The target was an ArsC family transcriptional regulator from Rhodospirillales.

Target sequence: MVTIYGIKNCDTVRKTLKWFDAKGIENKLHDFRVDGIDAKTIEGWLDEVGGKVLINKRGPSYRNLSDEDKATLEKGGADAAAVLAANPTVIKRPVVDFGSTRTVAYDEARWTELAA

Starting binder sequence: GFQEDWNIHQELYDPYHDKMDPLIDPISKDVSDENLRRLASFMASKYGEEYREELLNFLRKMYA

Structure prediction before any mutation:
Amino acid sequence: MVTIYGIKNCDTVRKTLKWFDAKGIENKLHDFRVDGIDAKTIEGWLDEVGGKVLINKRGPSYRNLSDEDKATLEKGGADAAAVLAANPTVIKRPVVDFGSTRTVAYDEARWTELAA
Amino acid sequence: GFQEDWNIHQELYDPYHDKMDPLIDPISKDVSDENLRRLASFMASKYGEEYREELLNFLRKMYA
Repeated sequence: MVTIYGIKNCDTVRKTLKWFDAKGIENKLHDFRVDGIDAKTIEGWLDEVGGKVLINKRGPSYRNLSDEDKATLEKGGADAAAVLAANPTVIKRPVVDFGSTRTVAYDEARWTELAA
Repeated sequence: GFQEDWNIHQELYDPYHDKMDPLIDPISKDVSDENLRRLASFMASKYGEEYREELLNFLRKMYA
């Protein structure tokens, strides 16, 4: 079972779901906007991959954050996870959870390695 | 105003970030009308071509 985190209407997330289905890998979508996401889960992701990998600074949700929240994201840790939990579209998508490891962004080569 | 329609950028970014990211990345290096116009043209192709100049002006303010 692989959990795919993102939002349902994102073309990249839909493409990811199709890739795992085509490979016969059991999977489920965790939609940030429907299911929410707890800060403790995000803190684990930050610890594993780092904020540079996890945080999407390209989109409007990041640009609309206060200067205080942006500074908190740069510091990392539990406080950064809380900012991301309150603003989950700032998280790069998809995040794919294989159990022992997570991947961030669309990466078929990495998924092929992890599924082998 | 158009500022109050801020959600339009998010409404397009949420589904299309893969197509928008390559248009946004050059803006991060060089805020120029050429780079902004490419992003505005993509947004207009999804939102409505009649809004292209308004979208461009919105992006000029956002990336100022």

All structures and changes in binding described here were predicted by computation, not measured.

## Round 1: His17Tyr and Ile24Tyr

In the binder's first helix, His17 grazed the target's Cys10, Thr12 and Arg93, while Ile24 rested against target Arg58. With tyrosine at both positions, the variant came out behind its parent, the starting design, in the prediction. No reliable bound arrangement emerged. The larger rings may have been hard to accommodate, but neither could be blamed alone.

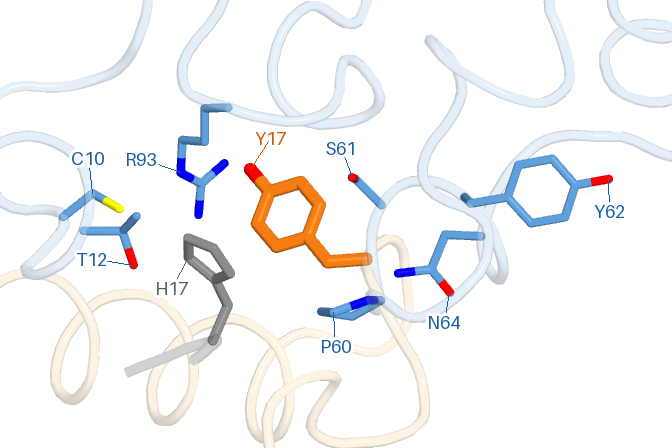
His17Tyr on the parent's pose, with the old side chain gray, the new one orange, and target residues including Cys10, Thr12 and Arg93 blue. In every panel, a dashed line is a polar contact in that particular model; some don't hold up in repeat predictions, and the text doesn't count them.

## Round 2: Trp6Asn and Asp14Gln

Binder Trp6 lay against target Asn64 and hydrogen-bonded to it. Binder Asp14 touched the target's Ile7, formed salt bridges with Arg33 and Arg93, and made a backbone hydrogen bond to Arg93. The two amide replacements gave a poorer predicted binder whose placement was uncertain. Removing a negative charge between two arginines was a plausible cost.

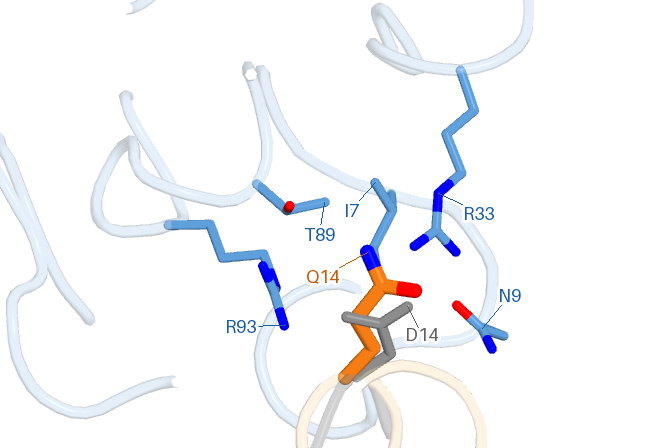
Asp14Gln on the parent's pose, near target Ile7, Arg33 and Arg93.

## Round 3: Asp25Ser and Met62Phe

The binder's Asp25 packed against target Arg58 and paired with its charge, while Met62, in the third helix, made a backbone hydrogen bond to target Arg63. The modelled interaction got weaker with these replacements, leaving no trustworthy pose. Serine could not preserve the salt bridge, which may have contributed.

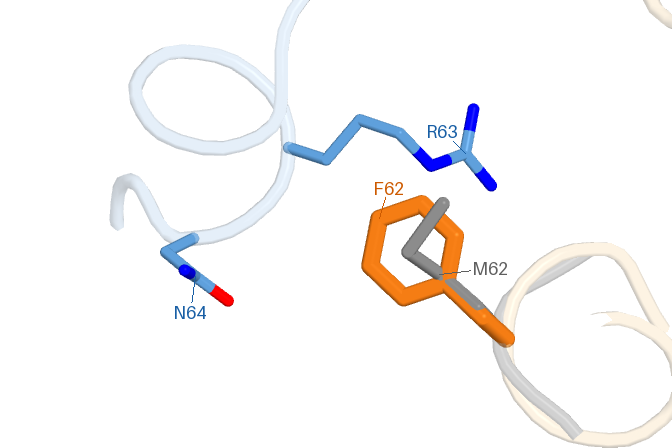
Met62Phe on the parent's pose, beside target Arg63 and Asn64.

## Round 4: His9Thr and His17Asp

Two binder histidines were replaced: His9, which sat against target Pro60, and the lightly engaged His17. The modelled interface deteriorated, and the new contacts could not be established. Threonine is shorter and favors helices poorly, so it may have covered Pro60 less well.

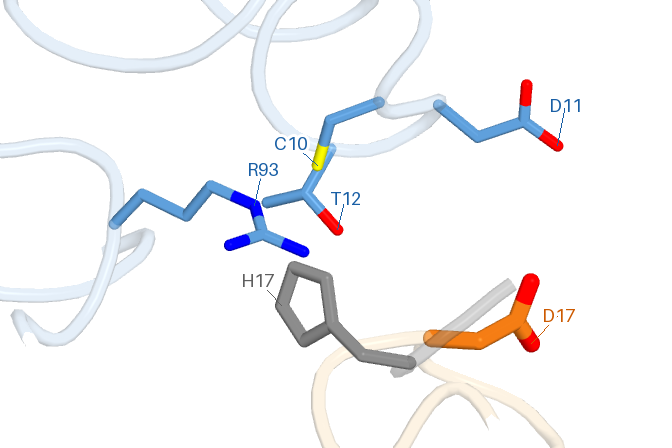
His17Asp on the parent's pose, near target Cys10, Thr12 and Arg93.

## Round 5: His9Gln and Tyr63Glu

This round altered binder His9, over target Pro60, and binder Tyr63, which leaned on target Arg63. The variant was a poorer predicted binder and could not be placed reliably. Any attraction between glutamate and arginine apparently failed to offset the loss of two rings.

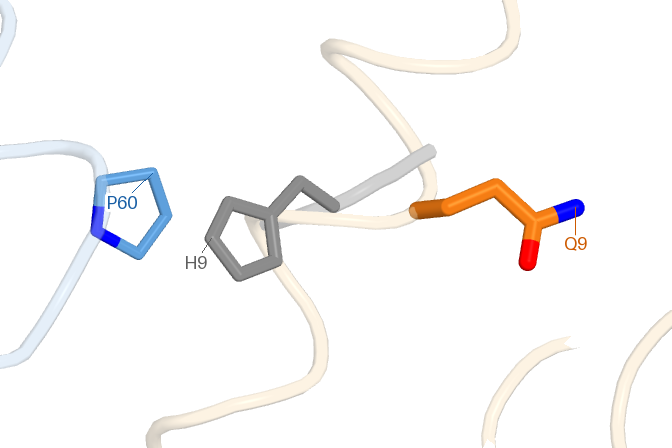
His9Gln on the parent's pose, beside target Pro60.

## Round 6: Asp21Pro and Tyr63Met

Binder Asp21 and Tyr63 lay against the target's Arg58 and Arg63, respectively. Replacing them put the design behind in the prediction, without a dependable pose. Proline may have distorted the first helix, and methionine lacked tyrosine's flat face for meeting arginine.

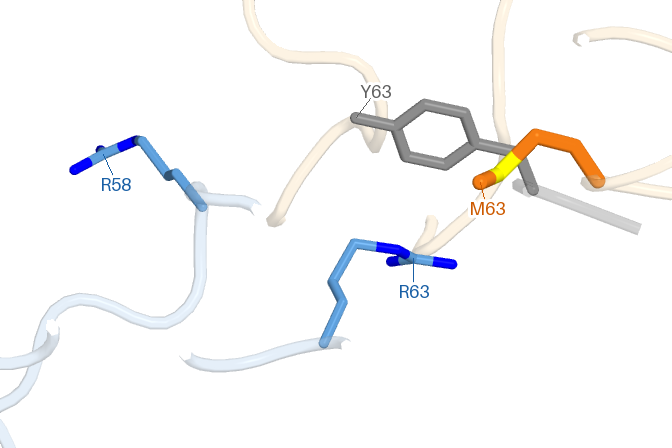
Tyr63Met on the parent's pose, with target Arg58 and Arg63.

## Round 7: Trp6Arg and Ile24Lys

Positive side chains replaced binder Trp6, which contacted target Asn64, and Ile24, which contacted target Arg58. The modelled interaction weakened, and its geometry was unresolved. Repulsion from this arginine-rich target surface was a reasonable explanation.

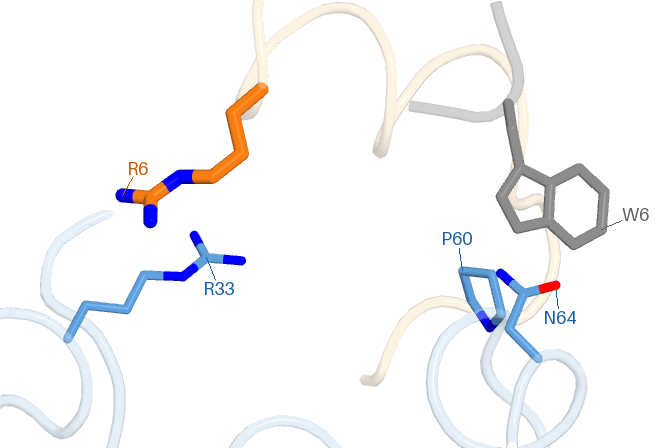
Trp6Arg on the parent's pose, with target Arg33, Pro60 and Asn64.

## Round 8: Pro15Gln

Pro15, within the binder's first helix, shared a backbone-to-backbone hydrogen bond with target Asp11. With glutamine there, the modelled interface improved greatly, and this variant became the parent.

Gln15 kept the same bond, while binder Asp14 lost its salt bridge to target Arg93, so the contacts did not explain the gain. Proline lacks the amide hydrogen used in helical bonding, and its removal may have let this segment adopt a more favorable shape.

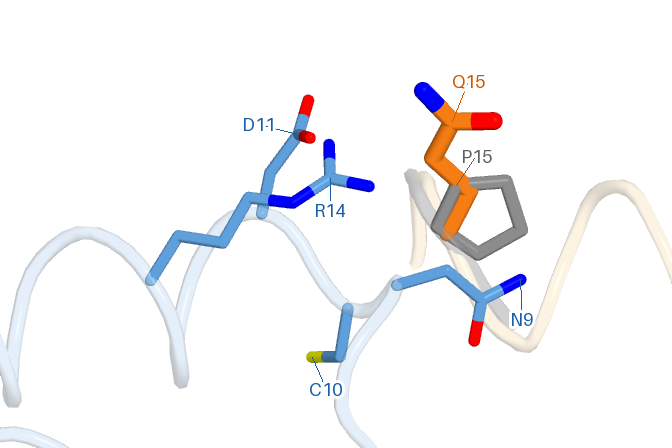
Pro15Gln, with target Asn9, Cys10, Asp11 and Arg14.

## Round 9: Trp6Phe and His9Met

In the new parent, Trp6 touched the target's Pro60 and Asn64, and His9 also met that proline. The double replacement came out ahead in the prediction and was carried forward.

Phe6 and Met9 kept those partners, and binder Tyr13 gained a backbone hydrogen bond to target Arg93. Two nonpolar side chains probably suited the proline's hydrocarbon ring, although their separate contributions were unknown.

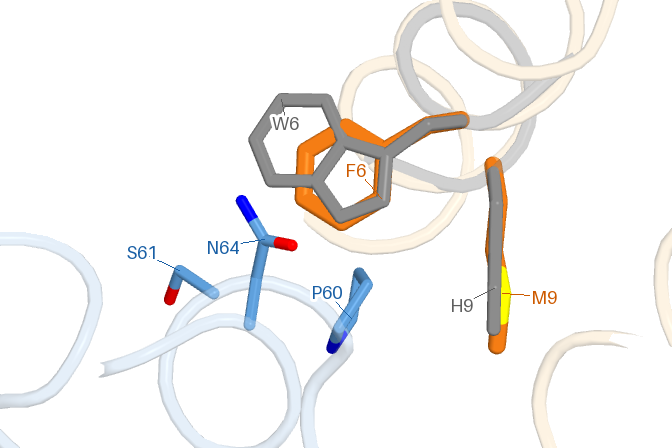
Trp6Phe and His9Met, with target Pro60, Ser61 and Asn64.

## Round 10: Tyr16Asn and Tyr63Ser

Small polar residues replaced binder Tyr16, which rested on target Asp11, and Tyr63, which rested on target Arg63. The result was a much poorer predicted binder with no credible pose. Losing aromatic packing at two separate places was a likely cause.

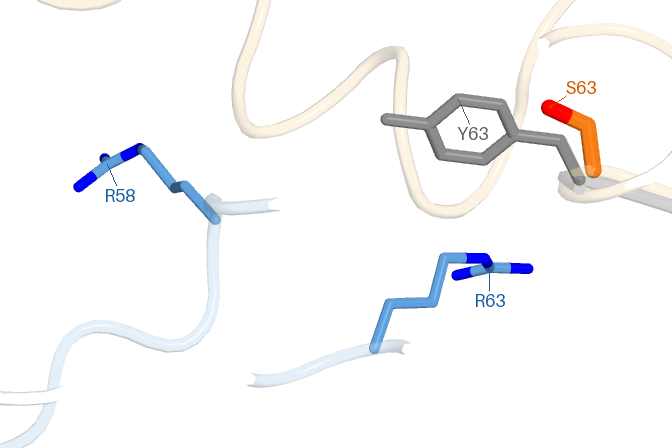
Tyr63Ser on the parent's pose, with target Arg58 and Arg63.

## Round 11: Ser28Leu and Met62Phe

Binder Ser28 had no consistent target contact, whereas Met62 lay against target Arg63 and made a backbone hydrogen bond to it. The modelled interaction got stronger, and both replacements entered the parent.

Phe62 retained the Arg63 contacts and also reached target Pro60, while Leu28 only brushed the target's Lys57, Arg58 and Arg63. Extra packing on Pro60 or leucine's preference for helices could have helped. Met62Phe had also appeared in round 3, suggesting that Asp25Ser or the earlier parent accounted for that loss.

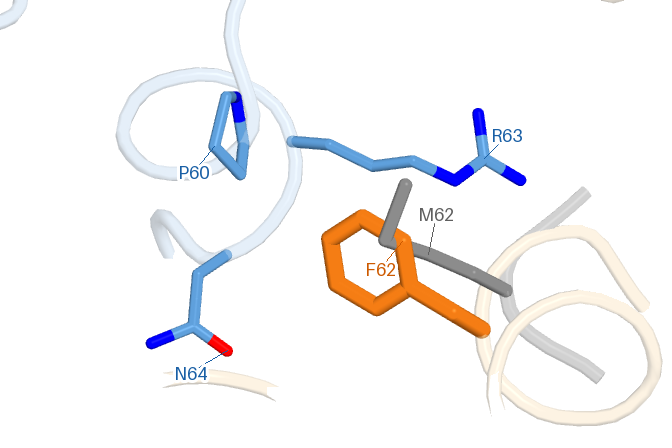
Met62Phe, with target Pro60, Arg63 and Asn64.

## Round 12: His17Met

By now, binder His17 was hydrogen-bonded to target Thr12. Methionine alone made the modelled interface deteriorate sharply.

Met17 lay against target Arg33 instead. Binder Asp14 regained its salt bridge to target Arg93, but both it and Tyr13 lost their backbone bonds to that arginine, and binder Phe62 left target Pro60. A suitable polar contact at position 17 seemed to help align the wider interface.

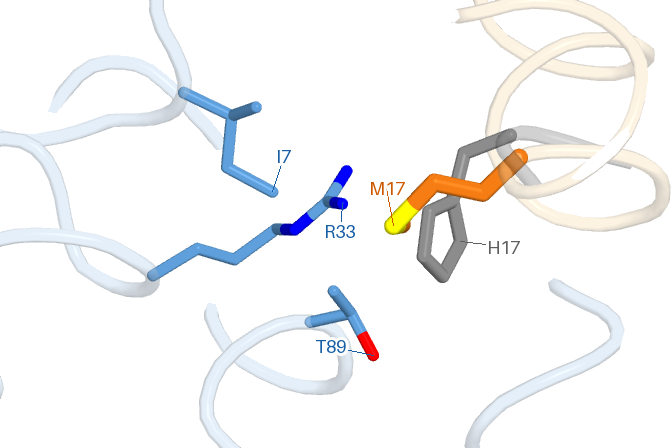
His17Met, with the parent laid onto the new pose, near target Ile7, Arg33 and Thr89.

## Round 13: Met9Arg and Tyr16Leu

The binder's Met9 covered target Pro60, while Tyr16 now only skimmed target Asp11. This pair of replacements fell far behind in the prediction, and no convincing complex formed. Arginine may have traded useful nonpolar packing for charge repulsion, though Tyr16Leu could also have mattered.

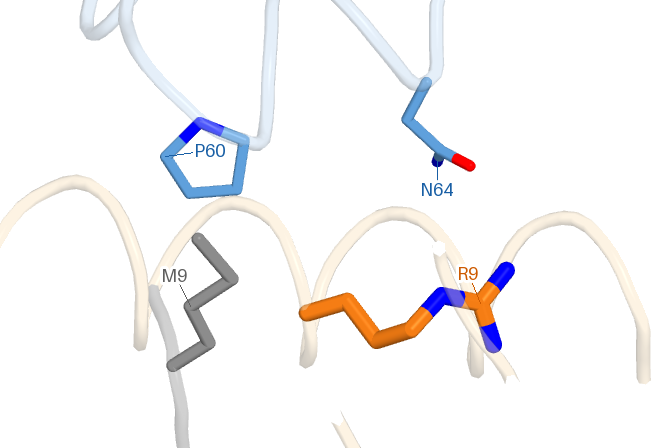
Met9Arg on the parent's pose, beside target Pro60 and Asn64.

## Round 14: Asp14Phe and Gln15Met

Binder Asp14 held a salt bridge to target Arg33 and a backbone bond to target Arg93, and Gln15 was bonded to the backbone of target Asp11. After both were replaced, the modelled interaction was much weaker.

Phe14 nestled against the target's Ile7, Arg33 and Thr89, and Met15 kept its backbone bond while touching target Asn9. Binder Glu11 picked up a salt bridge to Arg33. These additions apparently could not substitute for aspartate at position 14, although that replacement was not tested alone.

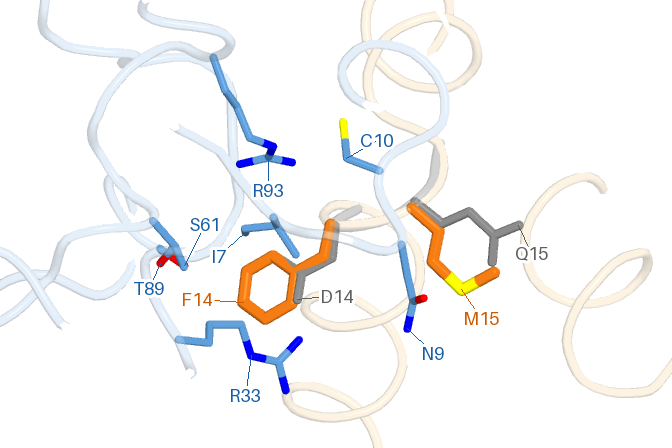
Asp14Phe and Gln15Met, with target residues including Ile7, Asn9, Arg33 and Thr89.

## Round 15: Gln10Leu and Asp21Tyr

Binder Gln10 touched target Pro60 and hydrogen-bonded to the backbone of target Ser61, while binder Asp21 met target Arg58. The variant proved a far poorer predicted binder.

Leu10 still reached Pro60 but could not make the hydrogen bond. Tyr21 contacted Arg58 and bonded to target Asn56, yet binder His17 lost its bond to target Thr12, and binder Asp25 its packing against Arg58. The lost polar contacts may have outweighed the new one.

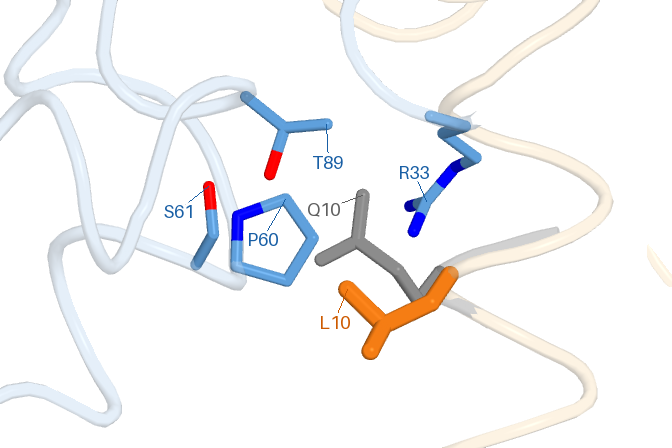
Gln10Leu, with target Arg33, Pro60, Ser61 and Thr89.

## Round 16: Asp25Met and Phe62Val

In the parent, Asp25 formed a salt bridge with target Arg58, and Phe62 spanned the target's Pro60 and Arg63. The modelled interface deteriorated markedly on replacing them. Met25 stayed against Arg58 without the charge pairing, and Val62 scarcely reached Arg63, losing the backbone bond and the Pro60 contact. Either replacement could have explained the decline.

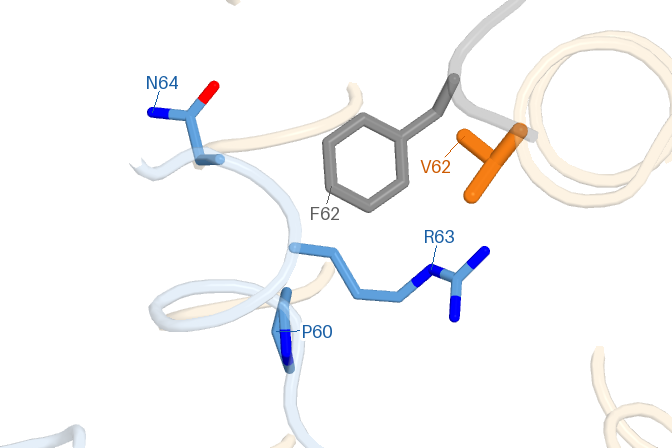
Phe62Val, with target Pro60, Arg63 and Asn64.

## Round 17: Phe6Glu and His17Glu

Glutamate replaced binder Phe6, which lay on the target's Pro60 and Asn64, and His17, which bonded to target Thr12. The variant finished about level in the prediction, and the parent was retained.

Glu6 hydrogen-bonded to Asn64. Glu17 bonded to target Asn56 and formed salt bridges with the target's Lys92 and Arg93, while binder Asp21 also engaged Asn56 and Lys92. Better charge pairing may have balanced the lost aromatic packing.

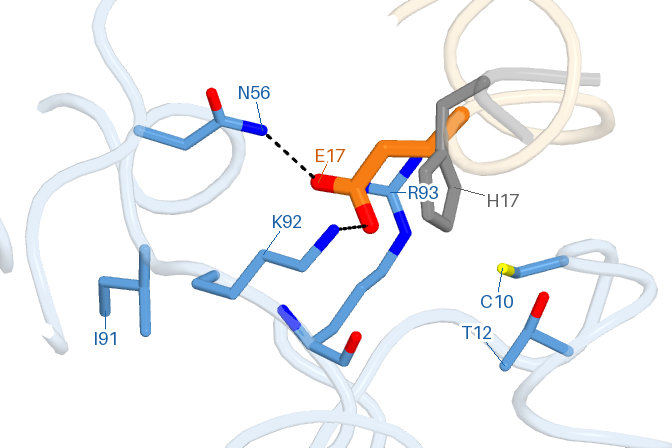
His17Glu, with target residues including Thr12, Asn56, Lys92 and Arg93.

## Round 18: Asp14Leu and Tyr16Leu

Leucine replaced binder Asp14, the partner of target Arg33 and Arg93, and Tyr16, which lightly touched target Asp11. The modelled interaction became far weaker.

The binder shifted, leaving Leu14 against target Asn9 and Leu16 without a steady partner. Binder Gln10 lost its hold on the target's Pro60 and Ser61, and binder Tyr13 its backbone bond to Arg93. Removing the aspartate probably helped displace the helix, though Tyr16Leu may have contributed.

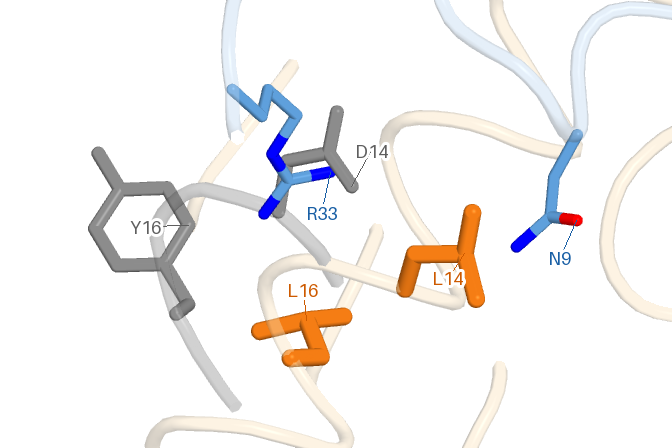
Asp14Leu and Tyr16Leu, with the parent laid onto the new pose, near target Asn9 and Arg33.

## The final design

The best design came from round 11. It carried Trp6Phe, His9Met, Pro15Gln, Ser28Leu and Met62Phe, and was a far better predicted binder than the start, with a confidently modelled interface.

Final sequence: GFQEDFNIMQELYDQYHDKMDPLIDPILKDVSDENLRRLASFMASKYGEEYREELLNFLRKFYA

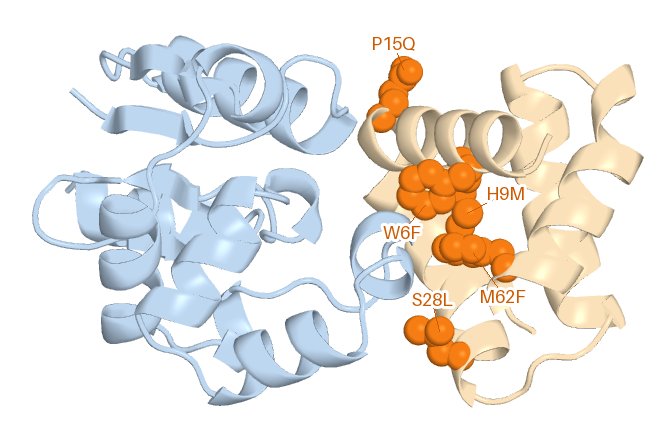
The final complex, with the target pale blue, the binder pale orange, and side chains that differ from the start as orange spheres.

The predictions favored nonpolar cover around target Pro60, supplied by binder Phe6, Met9, Tyr13 and Phe62, with aromatic residues at binder positions 62 and 63 against target Arg63. They also favored acids facing the target's arginines: binder Asp14 at Arg33 and Asp25 at Arg58. Hydrogen bonds completed the interface, from binder Gln10, Tyr13 and His17 to target Ser61, Asn56 and Thr12, respectively. Glutamates at binder positions 6 and 17 were tolerated together.

The clearest things to avoid in the binder, each isolated by a single replacement, were proline at 15 and methionine at 17. Paired replacements also argued against adding positive charge, removing the acids at 14 and 25, or giving up the tyrosines at 16 and 63. Overall, the predictions favored nonpolar packing where it left the salt bridges to Arg33 and Arg58 and the surrounding hydrogen bonds intact.